Engineer: The target is a MerR-like DNA binding protein from Pseudonocardia, possibly a single domain of it: MNDEPRLVPTSVLARVLGLSDRTIQRYRQLGVLKPDVVSPGGHARWNVEKVRQKLRELAEQGRDEA

The starting binder is an antibody Fv: VH: QVQLQESGPGLVKPSETLSLTCTVSGGSISSELDLWGWIRQPPGKGLEWIGSINSLRNAFYNPSLKSRVTISVDTSKNQFSLKMNSMTAADTAVYYCAREGLIIELEGLKIYYPPFDYWGQGTLVTVSS VL: QSALTQPPSVSGAPGQRVAISCTGSSALISDDNDVHWYQQLPRTAPKLLIYGSDQRPSGVPDRFSGSQSGTSASLVITGLQPEDEADYFCQSEPDGEIREVFGTGTKVTVL

Computed backbone of the complex, before any changes:
Amino acid sequence: MNDEPRLVPTSVLARVLGLSDRTIQRYRQLGVLKPDVVSPGGHARWNVEKVRQKLRELAEQGRDEA
Amino acid sequence: QVQLQESGPGLVKPSETLSLTCTVSGGSISSELDLWGWIRQPPGKGLEWIGSINSLRNAFYNPSLKSRVTISVDTSKNQFSLKMNSMTAADTAVYYCAREGLIIELEGLKIYYPPFDYWGQGTLVTVSS
Amino acid sequence: QSALTQPPSVSGAPGQRVAISCTGSSALISDDNDVHWYQQLPRTAPKLLIYGSDQRPSGVPDRFSGSQSGTSASLVITGLQPEDEADYFCQSEPDGEIREVFGTGTKVTVL
């Protein structure tokens, strides 16, 4: 049985989603994304599919316009 | 149609605190896609970003002003507010509120929600003894 | 270092082409961040004119165009009209933080 890790470092998240570290940090600063785990040393760990789903929801969300 | 309107006093004494409120109508302040910003413009001068806040209450400030600025949001009133302490004559300006958009990236696709696309009409704040 | 620099003024006759530059450090203007432009008519609030370096919002005439290359961005007005006489500001977000920086502003005069 071949399971992928459910939590990955930020660098892996960025690579899989086609994002830069800058973009991930911006989303984290805004509170749009939150790591699933943060170690005592401050190392973030992420569920890739959870992040992908969140970003898709925001991309599909309408904006209030005139 | 989204509309923004600044309200608050037009005259503030030196050393006192400015309080302004921006009321949003025709749209919701609760979207995670938006930030809500304060920008000022001294008479005859350029634009200076003061700070922005989102519906999650994460606030971001111009480093040069951060020590004396607080921005807050009240989603139940569809409003956001600016407090600026220790006002001086150099703070005399027109104060604008504005909606700021977010850029969403996923797998090489960028979706732009336009920045500062709606502005209030502005309110002149004069600091005078 | 953290300034977006624009010429203080440019001018042109009706029908002519004018260009406004916006230059900054690589933290302010690069392939990874976009430049936006605002028009401010006398005694009015600024209005978004160009976003994402080259996108026009609905209602902005196609005689306004934007471009970006290296550490520089440009707003071009073709077919200059008297109503284009205004102040124009560029804006970007520095790399590494959530902060908005406006350019020094350019007054466009129609001769």

Where do they meet?

Analyst: With each chain numbered sequentially, rather than by an antibody scheme, the mostly helical site includes hydrophobic target residues Leu19, Tyr27, Leu30, Leu55 and Leu58, and positively charged Arg22, Arg26 and Arg63. The long heavy-chain CDR-H3 loop supplies much of the contact. Every structure and effect here is a computed prediction, unconfirmed by experiment.

Engineer: The first step is heavy-chain Tyr113 to Asp. The tyrosine rests against target Arg63 and hydrogen-bonds to the backbone of target Leu58 and Ala59. What happens?

Analyst: Predicted binding is about the same, so the starting design remains the incumbent, our best so far. The pose shifts, and the aspartate forms a salt bridge with target Arg22, apparently an even trade.

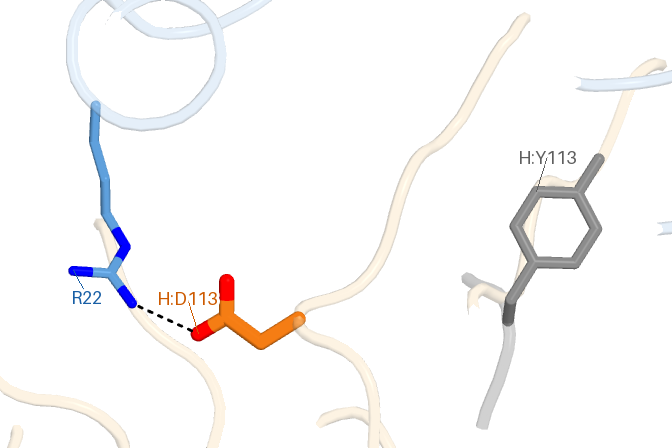
Heavy-chain Tyr113 to Asp beside target Arg22, with the old binder overlaid on the new pose, the old side chain gray, the new orange and the target blue. Throughout, dashed lines are the polar contacts of just the one model drawn; some don't hold up in repeat predictions, and the text doesn't count them.

Engineer: And light-chain Gly96 to Asp, in CDR-L3? The glycine only grazes target Arg22 and Gln29.

Analyst: That is expected to hurt, and it is dropped. No reliable pose emerges, so contacts cannot explain the loss.

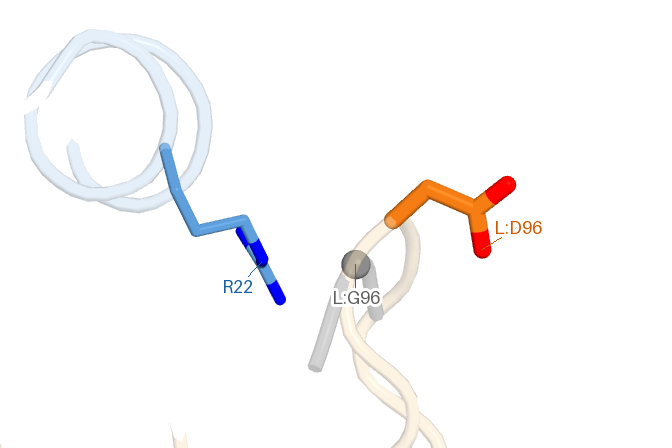
Light-chain Gly96 to Asp, with target Arg22.

Engineer: Next come heavy-chain Asp34 to Leu, Gly101 to Arg, Ile104 to Val and Tyr113 to Asp together. Asp34 pairs with target Arg63, which Gly101 brushes. Ile104 meets target Tyr27, Leu58 and Ala59, and Tyr113 has its original contacts.

Analyst: Predicted binding is stronger, and this becomes the incumbent. In a shifted pose, heavy-chain Leu34 skims target Glu65, heavy-chain Arg101 meets target Ala66, the valine keeps the isoleucine's partners, and heavy-chain Asp113 pairs with target Arg22. The new placement may fit better overall, but no single substitution can take the credit.

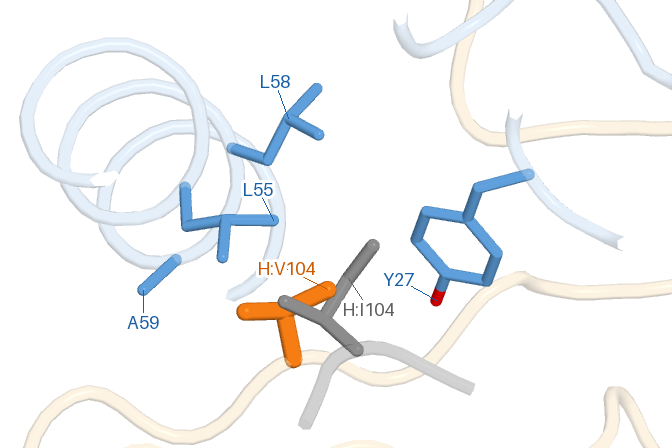
Heavy-chain Ile104 to Val, with target Tyr27, Leu55, Leu58 and Ala59.

Engineer: Heavy-chain Ile111, in CDR-H3, now sits against target Leu19, Thr23, Tyr27 and Leu55. What about Ile111 to Leu?

Analyst: It is expected to help and is carried forward. Leucine touches the same residues, while the backbone of heavy-chain Tyr112 gains a hydrogen bond to target Tyr27. Branching farther from the backbone probably lets the loop settle better into this largely hydrophobic patch.

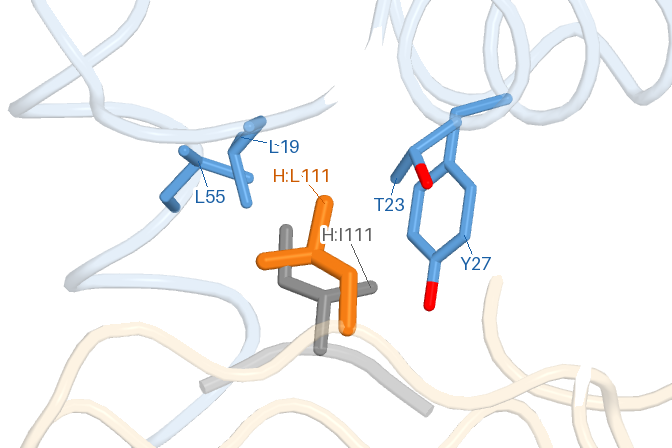
Heavy-chain Ile111 to Leu, among target Leu19, Thr23, Tyr27 and Leu55.

Engineer: In CDR-H1, heavy-chain Leu33 lies against target Leu58 and Gln61. How does Leu33 to Phe fare?

Analyst: Predicted binding is much weaker, so leucine stays. The ring also reaches target Gly62 and Glu65, but heavy-chain Ser31 and Arg99 lose their hydrogen bonds to that glutamate. The extra bulk may displace its neighbours.

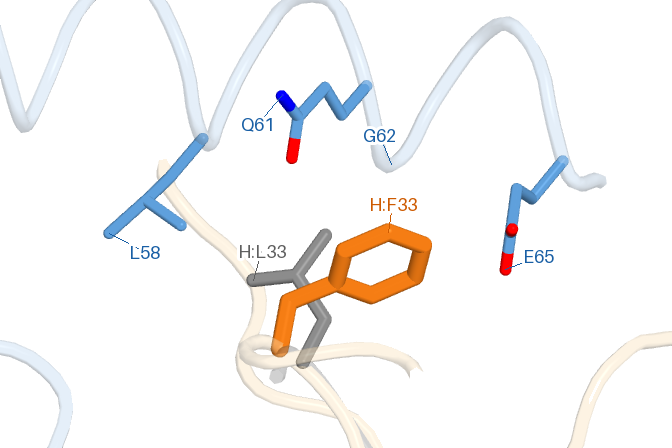
Heavy-chain Leu33 to Phe, with target Leu58, Gln61, Gly62 and Glu65.

Engineer: What of heavy-chain Pro115 to Phe? This CDR-H3 proline has no consistent target contact.

Analyst: The predicted effect is neutral, and the incumbent stands. Phenylalanine finds no lasting partner either. Elsewhere, a hydrogen bond gained with target Tyr27 may offset a salt bridge lost with target Arg22.

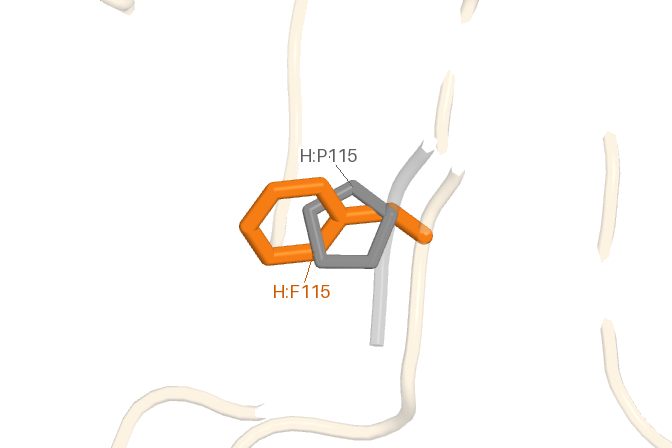
Heavy-chain Pro115 to Phe, with no target residue near enough to draw.

Engineer: Light-chain Glu93, in CDR-L3, forms a salt bridge with target Arg26 and a backbone hydrogen bond to target Arg22. What does Glu93 to Ser do?

Analyst: It is predicted to boost binding and joins the incumbent. Serine keeps the backbone bond and hydrogen-bonds to target Arg26, whose salt bridge passes to light-chain Glu100. The backbone of heavy-chain Ile103 also gains a bond to target Tyr27. A smaller polar residue may let the surroundings fit better while the arginine still has an acidic partner.

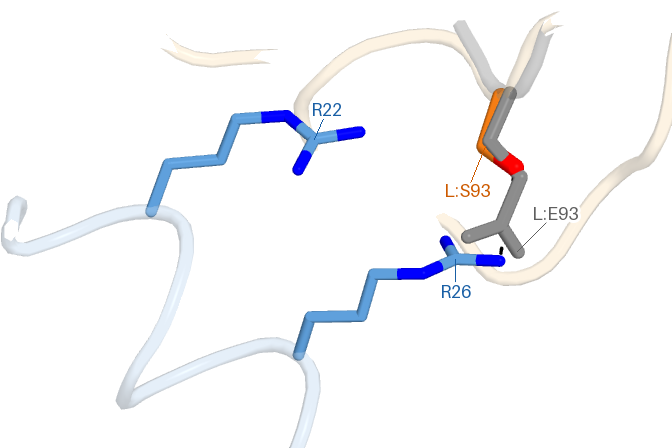
Light-chain Glu93 to Ser, with target Arg22 and Arg26.

Engineer: Then heavy-chain Tyr112 to Glu, where the tyrosine bonds to target Tyr27 through its backbone?

Analyst: The predicted effect is strongly negative, and tyrosine stays. Glutamate hardly reaches target Tyr27, and heavy-chain Ile103 and Val104 lose their contacts with it too. The binder's ring may support the loop's shape, so even a backbone contact could depend on the side chain.

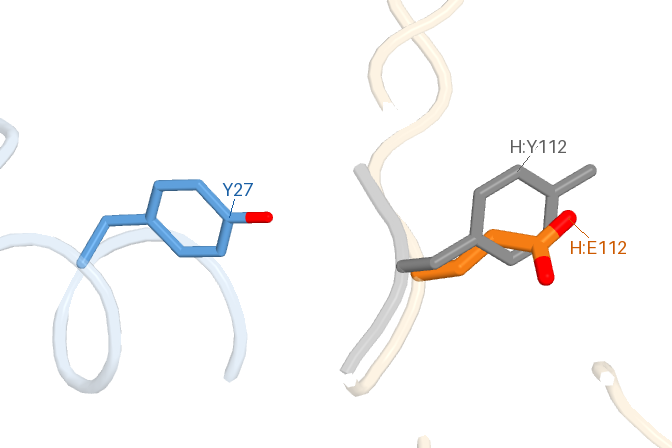
Heavy-chain Tyr112 to Glu, beside target Tyr27.

Engineer: How about heavy-chain Leu111 to Gly? The leucine contacts target Leu19, Thr23, Tyr27 and Leu55.

Analyst: That is expected to hurt badly and is discarded. Glycine loses target Leu55 and only brushes the others. Having no side chain, it probably leaves the patch unfilled and loosens the loop.

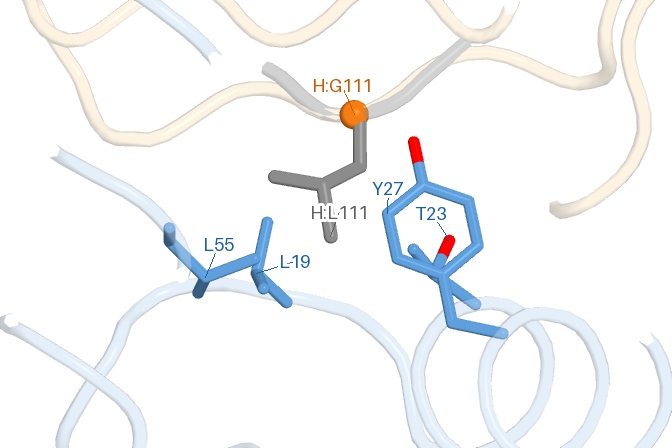
Heavy-chain Leu111 to Gly, with target Leu19, Thr23, Tyr27 and Leu55.

Engineer: Heavy-chain Leu106, also in CDR-H3, leans on target Arg56 and Ala59. What follows from Leu106 to Ile?

Analyst: Predicted binding is essentially unchanged, so leucine remains. Isoleucine keeps target Arg56 but loses Ala59, suggesting that the latter contact matters little here.

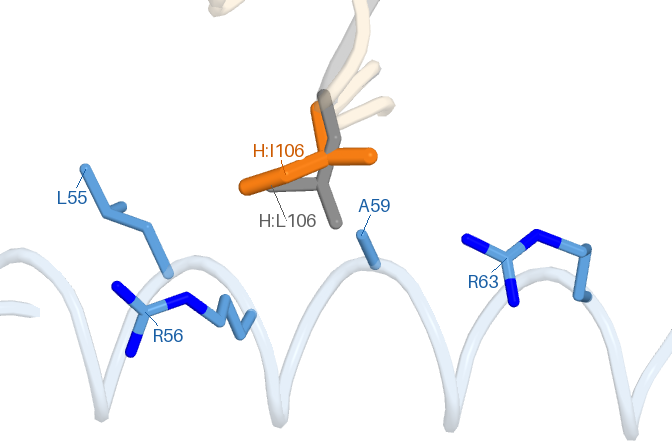
Heavy-chain Leu106 to Ile, with target Leu55, Arg56, Ala59 and Arg63.

Engineer: This step combines heavy-chain Val104 to Arg, Leu106 to Tyr and Leu111 to Val with light-chain Asn33 to Gln. Beforehand, the valine touches target Tyr27 and Ala59, the leucines have the contacts just described, and the asparagine meets target Arg22.

Analyst: The set is predicted to diminish binding sharply, and none is kept. Heavy-chain Arg104 makes only glancing contact, Tyr106 has no stable partner, and Val111 retains just target Thr23 and Tyr27. Light-chain Gln33 still meets target Arg22. Eroded hydrophobic packing is a likely cause, though the blame cannot be divided.

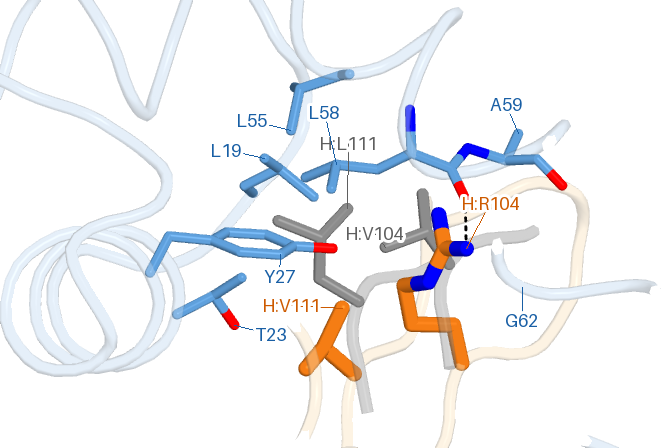
Heavy-chain Leu111 to Val and Val104 to Arg, with target Leu19, Thr23, Tyr27, Leu55, Leu58 and Ala59.

Engineer: And heavy-chain Leu111 to Asp, facing that same patch of target Leu19, Thr23, Tyr27 and Leu55?

Analyst: Predicted binding is far weaker, and the incumbent holds. Aspartate touches target Leu19 and hydrogen-bonds to target Thr23, but loses the rest. That bond probably cannot repay the cost of putting a charge among nonpolar side chains.

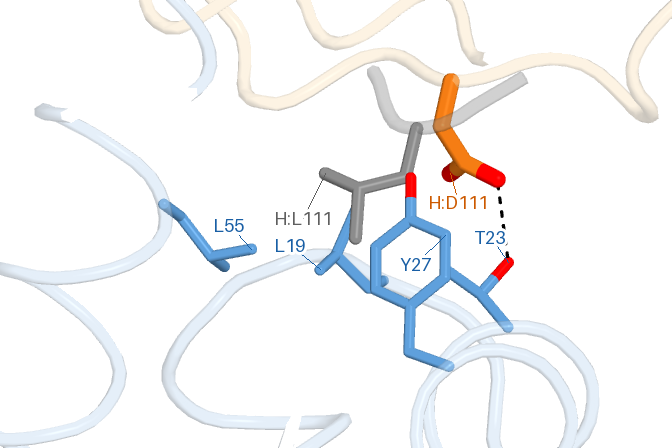
Heavy-chain Leu111 to Asp, with target Leu19, Thr23, Tyr27 and Leu55.

Engineer: What about heavy-chain Leu111 to Ile, returning the original residue to that patch?

Analyst: The predicted effect is negative, so leucine is retained. Isoleucine reaches the same partners, but heavy-chain Ile103 loses its bond to target Tyr27, and heavy-chain Pro114 leaves target Leu30. This agrees with the earlier swap: shape seems to matter as well as hydrophobicity.

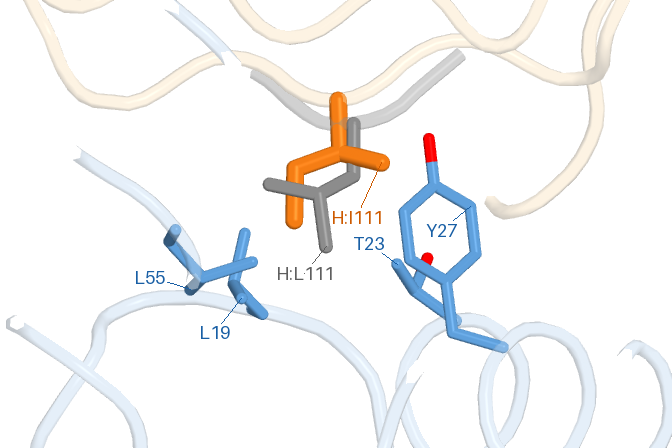
Heavy-chain Leu111 to Ile, with target Leu19, Thr23, Tyr27 and Leu55.

Engineer: Light-chain Asp95, in CDR-L3, makes a salt bridge with target Arg22. What happens with Asp95 to Asn?

Analyst: Predicted binding hardly moves, and aspartate stays. Asparagine lies against the same arginine and hydrogen-bonds to it, so the charge appears dispensable here.

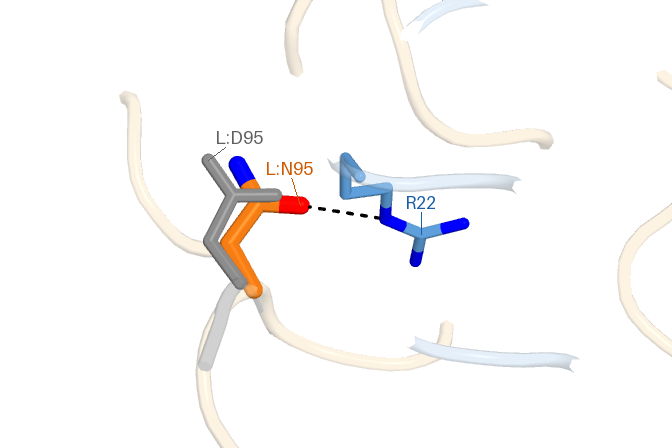
Light-chain Asp95 to Asn, beside target Arg22.

Engineer: Now heavy-chain Leu56 to Phe, Phe60 to Trp and Asp113 to Ser come with light-chain Asn33 to Asp. In that order, the old residues touch target Gly31, touch target Leu30, pair with target Arg22 and Arg26, and touch target Arg22.

Analyst: Together they are expected to hurt greatly and are dropped. Heavy-chain Phe56 only skims the target, Trp60 keeps target Leu30, and Ser113 rests on target Arg26 without salt bridges. Light-chain Asp33 has no lasting contact, and light-chain Glu100 loses its bridge to target Arg26. Lost charge pairing is a plausible cause, but this step does not isolate it.

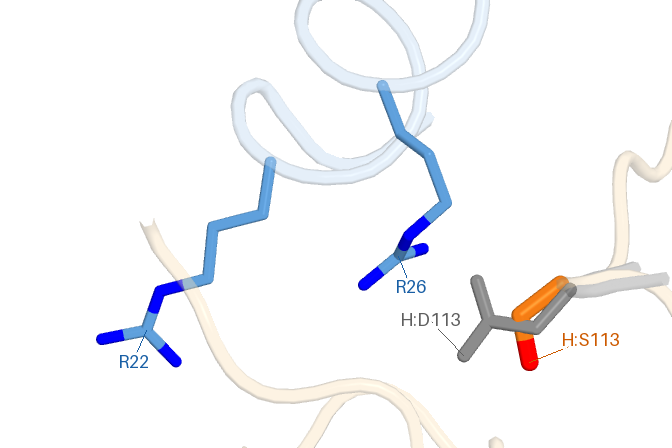
Heavy-chain Asp113 to Ser, with target Arg22 and Arg26.

Engineer: And heavy-chain Asp113 to Trp alone, starting from those bridges to target Arg22 and Arg26?

Analyst: It is predicted to diminish binding severely, so aspartate remains. Tryptophan lies against both arginines and hydrogen-bonds to target Thr23, but cannot balance their charge. Tyrosine matches aspartate in the starting design, where it faces other residues, so the preference for a small acid probably belongs to the shifted pose.

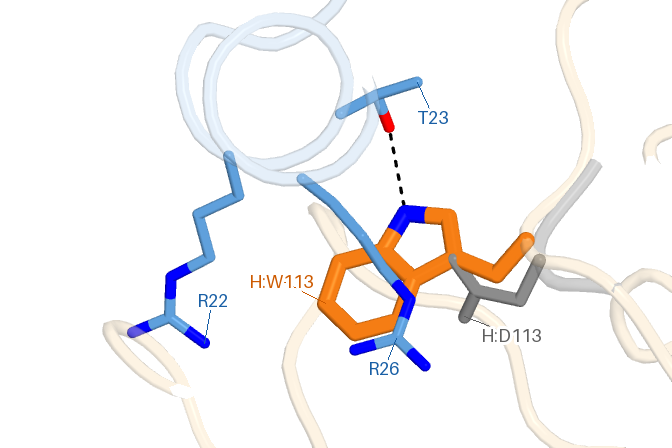
Heavy-chain Asp113 to Trp, with target Arg22, Thr23 and Arg26.

Engineer: Heavy-chain Gly108, in CDR-H3, has no consistent target contact. What does Gly108 to Pro do?

Analyst: The predicted effect is positive, giving a new incumbent. Proline makes no lasting contact either, while heavy-chain Leu102 gains target Val32 and heavy-chain Val104 loses target Tyr27. Those changes do not clearly explain the gain. Proline may stiffen the loop in a useful shape.

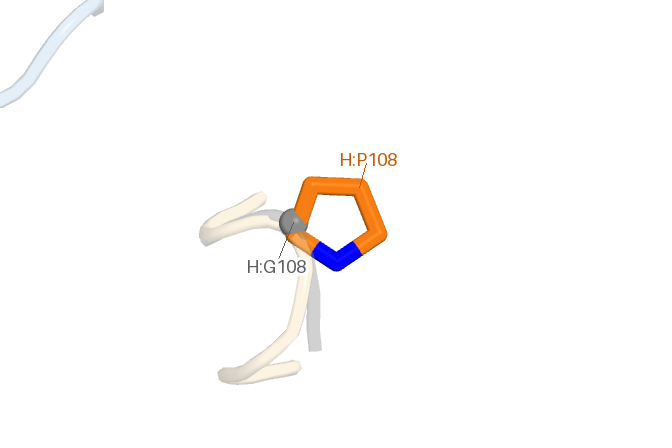
Heavy-chain Gly108 to Pro, with no target residue near enough to draw.

Engineer: What about light-chain Asp95 to Ile, at the salt bridge with target Arg22?

Analyst: Predicted binding stays level, and the incumbent is unchanged. Isoleucine rests against the arginine, again suggesting that this position can do without a charge.

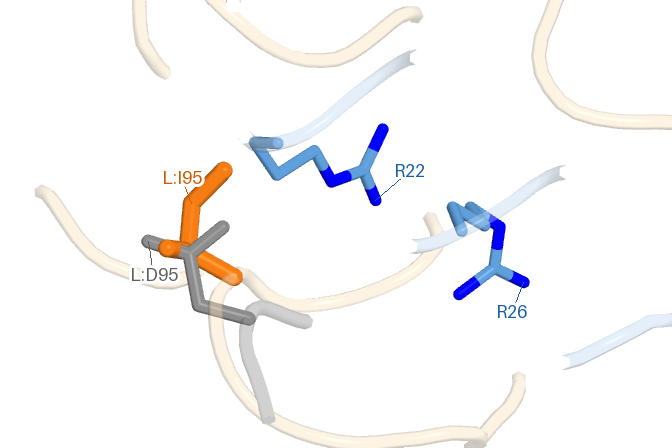
Light-chain Asp95 to Ile, with target Arg22 and Arg26.

Engineer: Which design comes out best overall?

Analyst: It carries heavy-chain Asp34 to Leu, Gly101 to Arg, Ile104 to Val, Gly108 to Pro, Ile111 to Leu and Tyr113 to Asp, plus light-chain Glu93 to Ser. Its predicted binding is far stronger than the starting design's, with a confidently modelled interface.

Its sequence is: VH: QVQLQESGPGLVKPSETLSLTCTVSGGSISSELLLWGWIRQPPGKGLEWIGSINSLRNAFYNPSLKSRVTISVDTSKNQFSLKMNSMTAADTAVYYCARERLIVELEPLKLYDPPFDYWGQGTLVTVSS VL: QSALTQPPSVSGAPGQRVAISCTGSSALISDDNDVHWYQQLPRTAPKLLIYGSDQRPSGVPDRFSGSQSGTSASLVITGLQPEDEADYFCQSSPDGEIREVFGTGTKVTVL

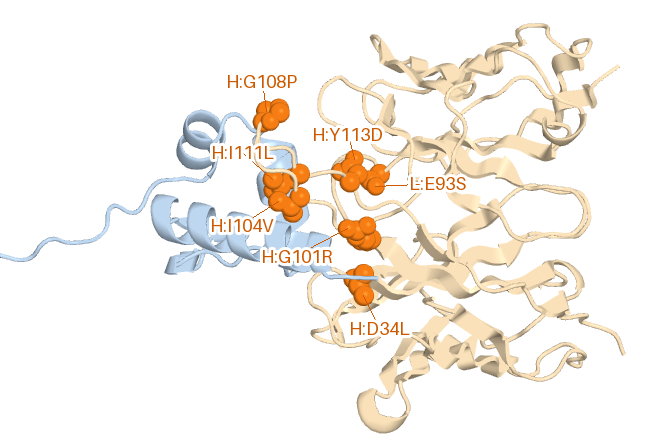
The whole final complex, with the target pale blue, the binder pale orange and side chains that differ from the start as orange spheres.

Engineer: So what does this target want from a binder?

Analyst: The predictions favor a CDR-H3 that fits nonpolar side chains against the target's helices. At heavy-chain 111, facing target Leu19, Thr23, Tyr27 and Leu55, leucine beats isoleucine and far outdoes glycine or aspartate. Heavy-chain Val104 and Leu106 extend the packing, and the backbones of heavy-chain Ile103 and Tyr112 bond to target Tyr27. Proline at heavy-chain 108 and tyrosine at 112 are preferred, perhaps for loop shape.

Near target Arg22 and Arg26, they favor aspartate at heavy-chain 113 and a small polar serine at light-chain 93, while light-chain 95 tolerates losing its charge. They argue against a bulky ring at heavy-chain 33 or, in this pose, 113, against an acid at heavy-chain 111 or 112, and against leaving the hydrophobic patch unfilled.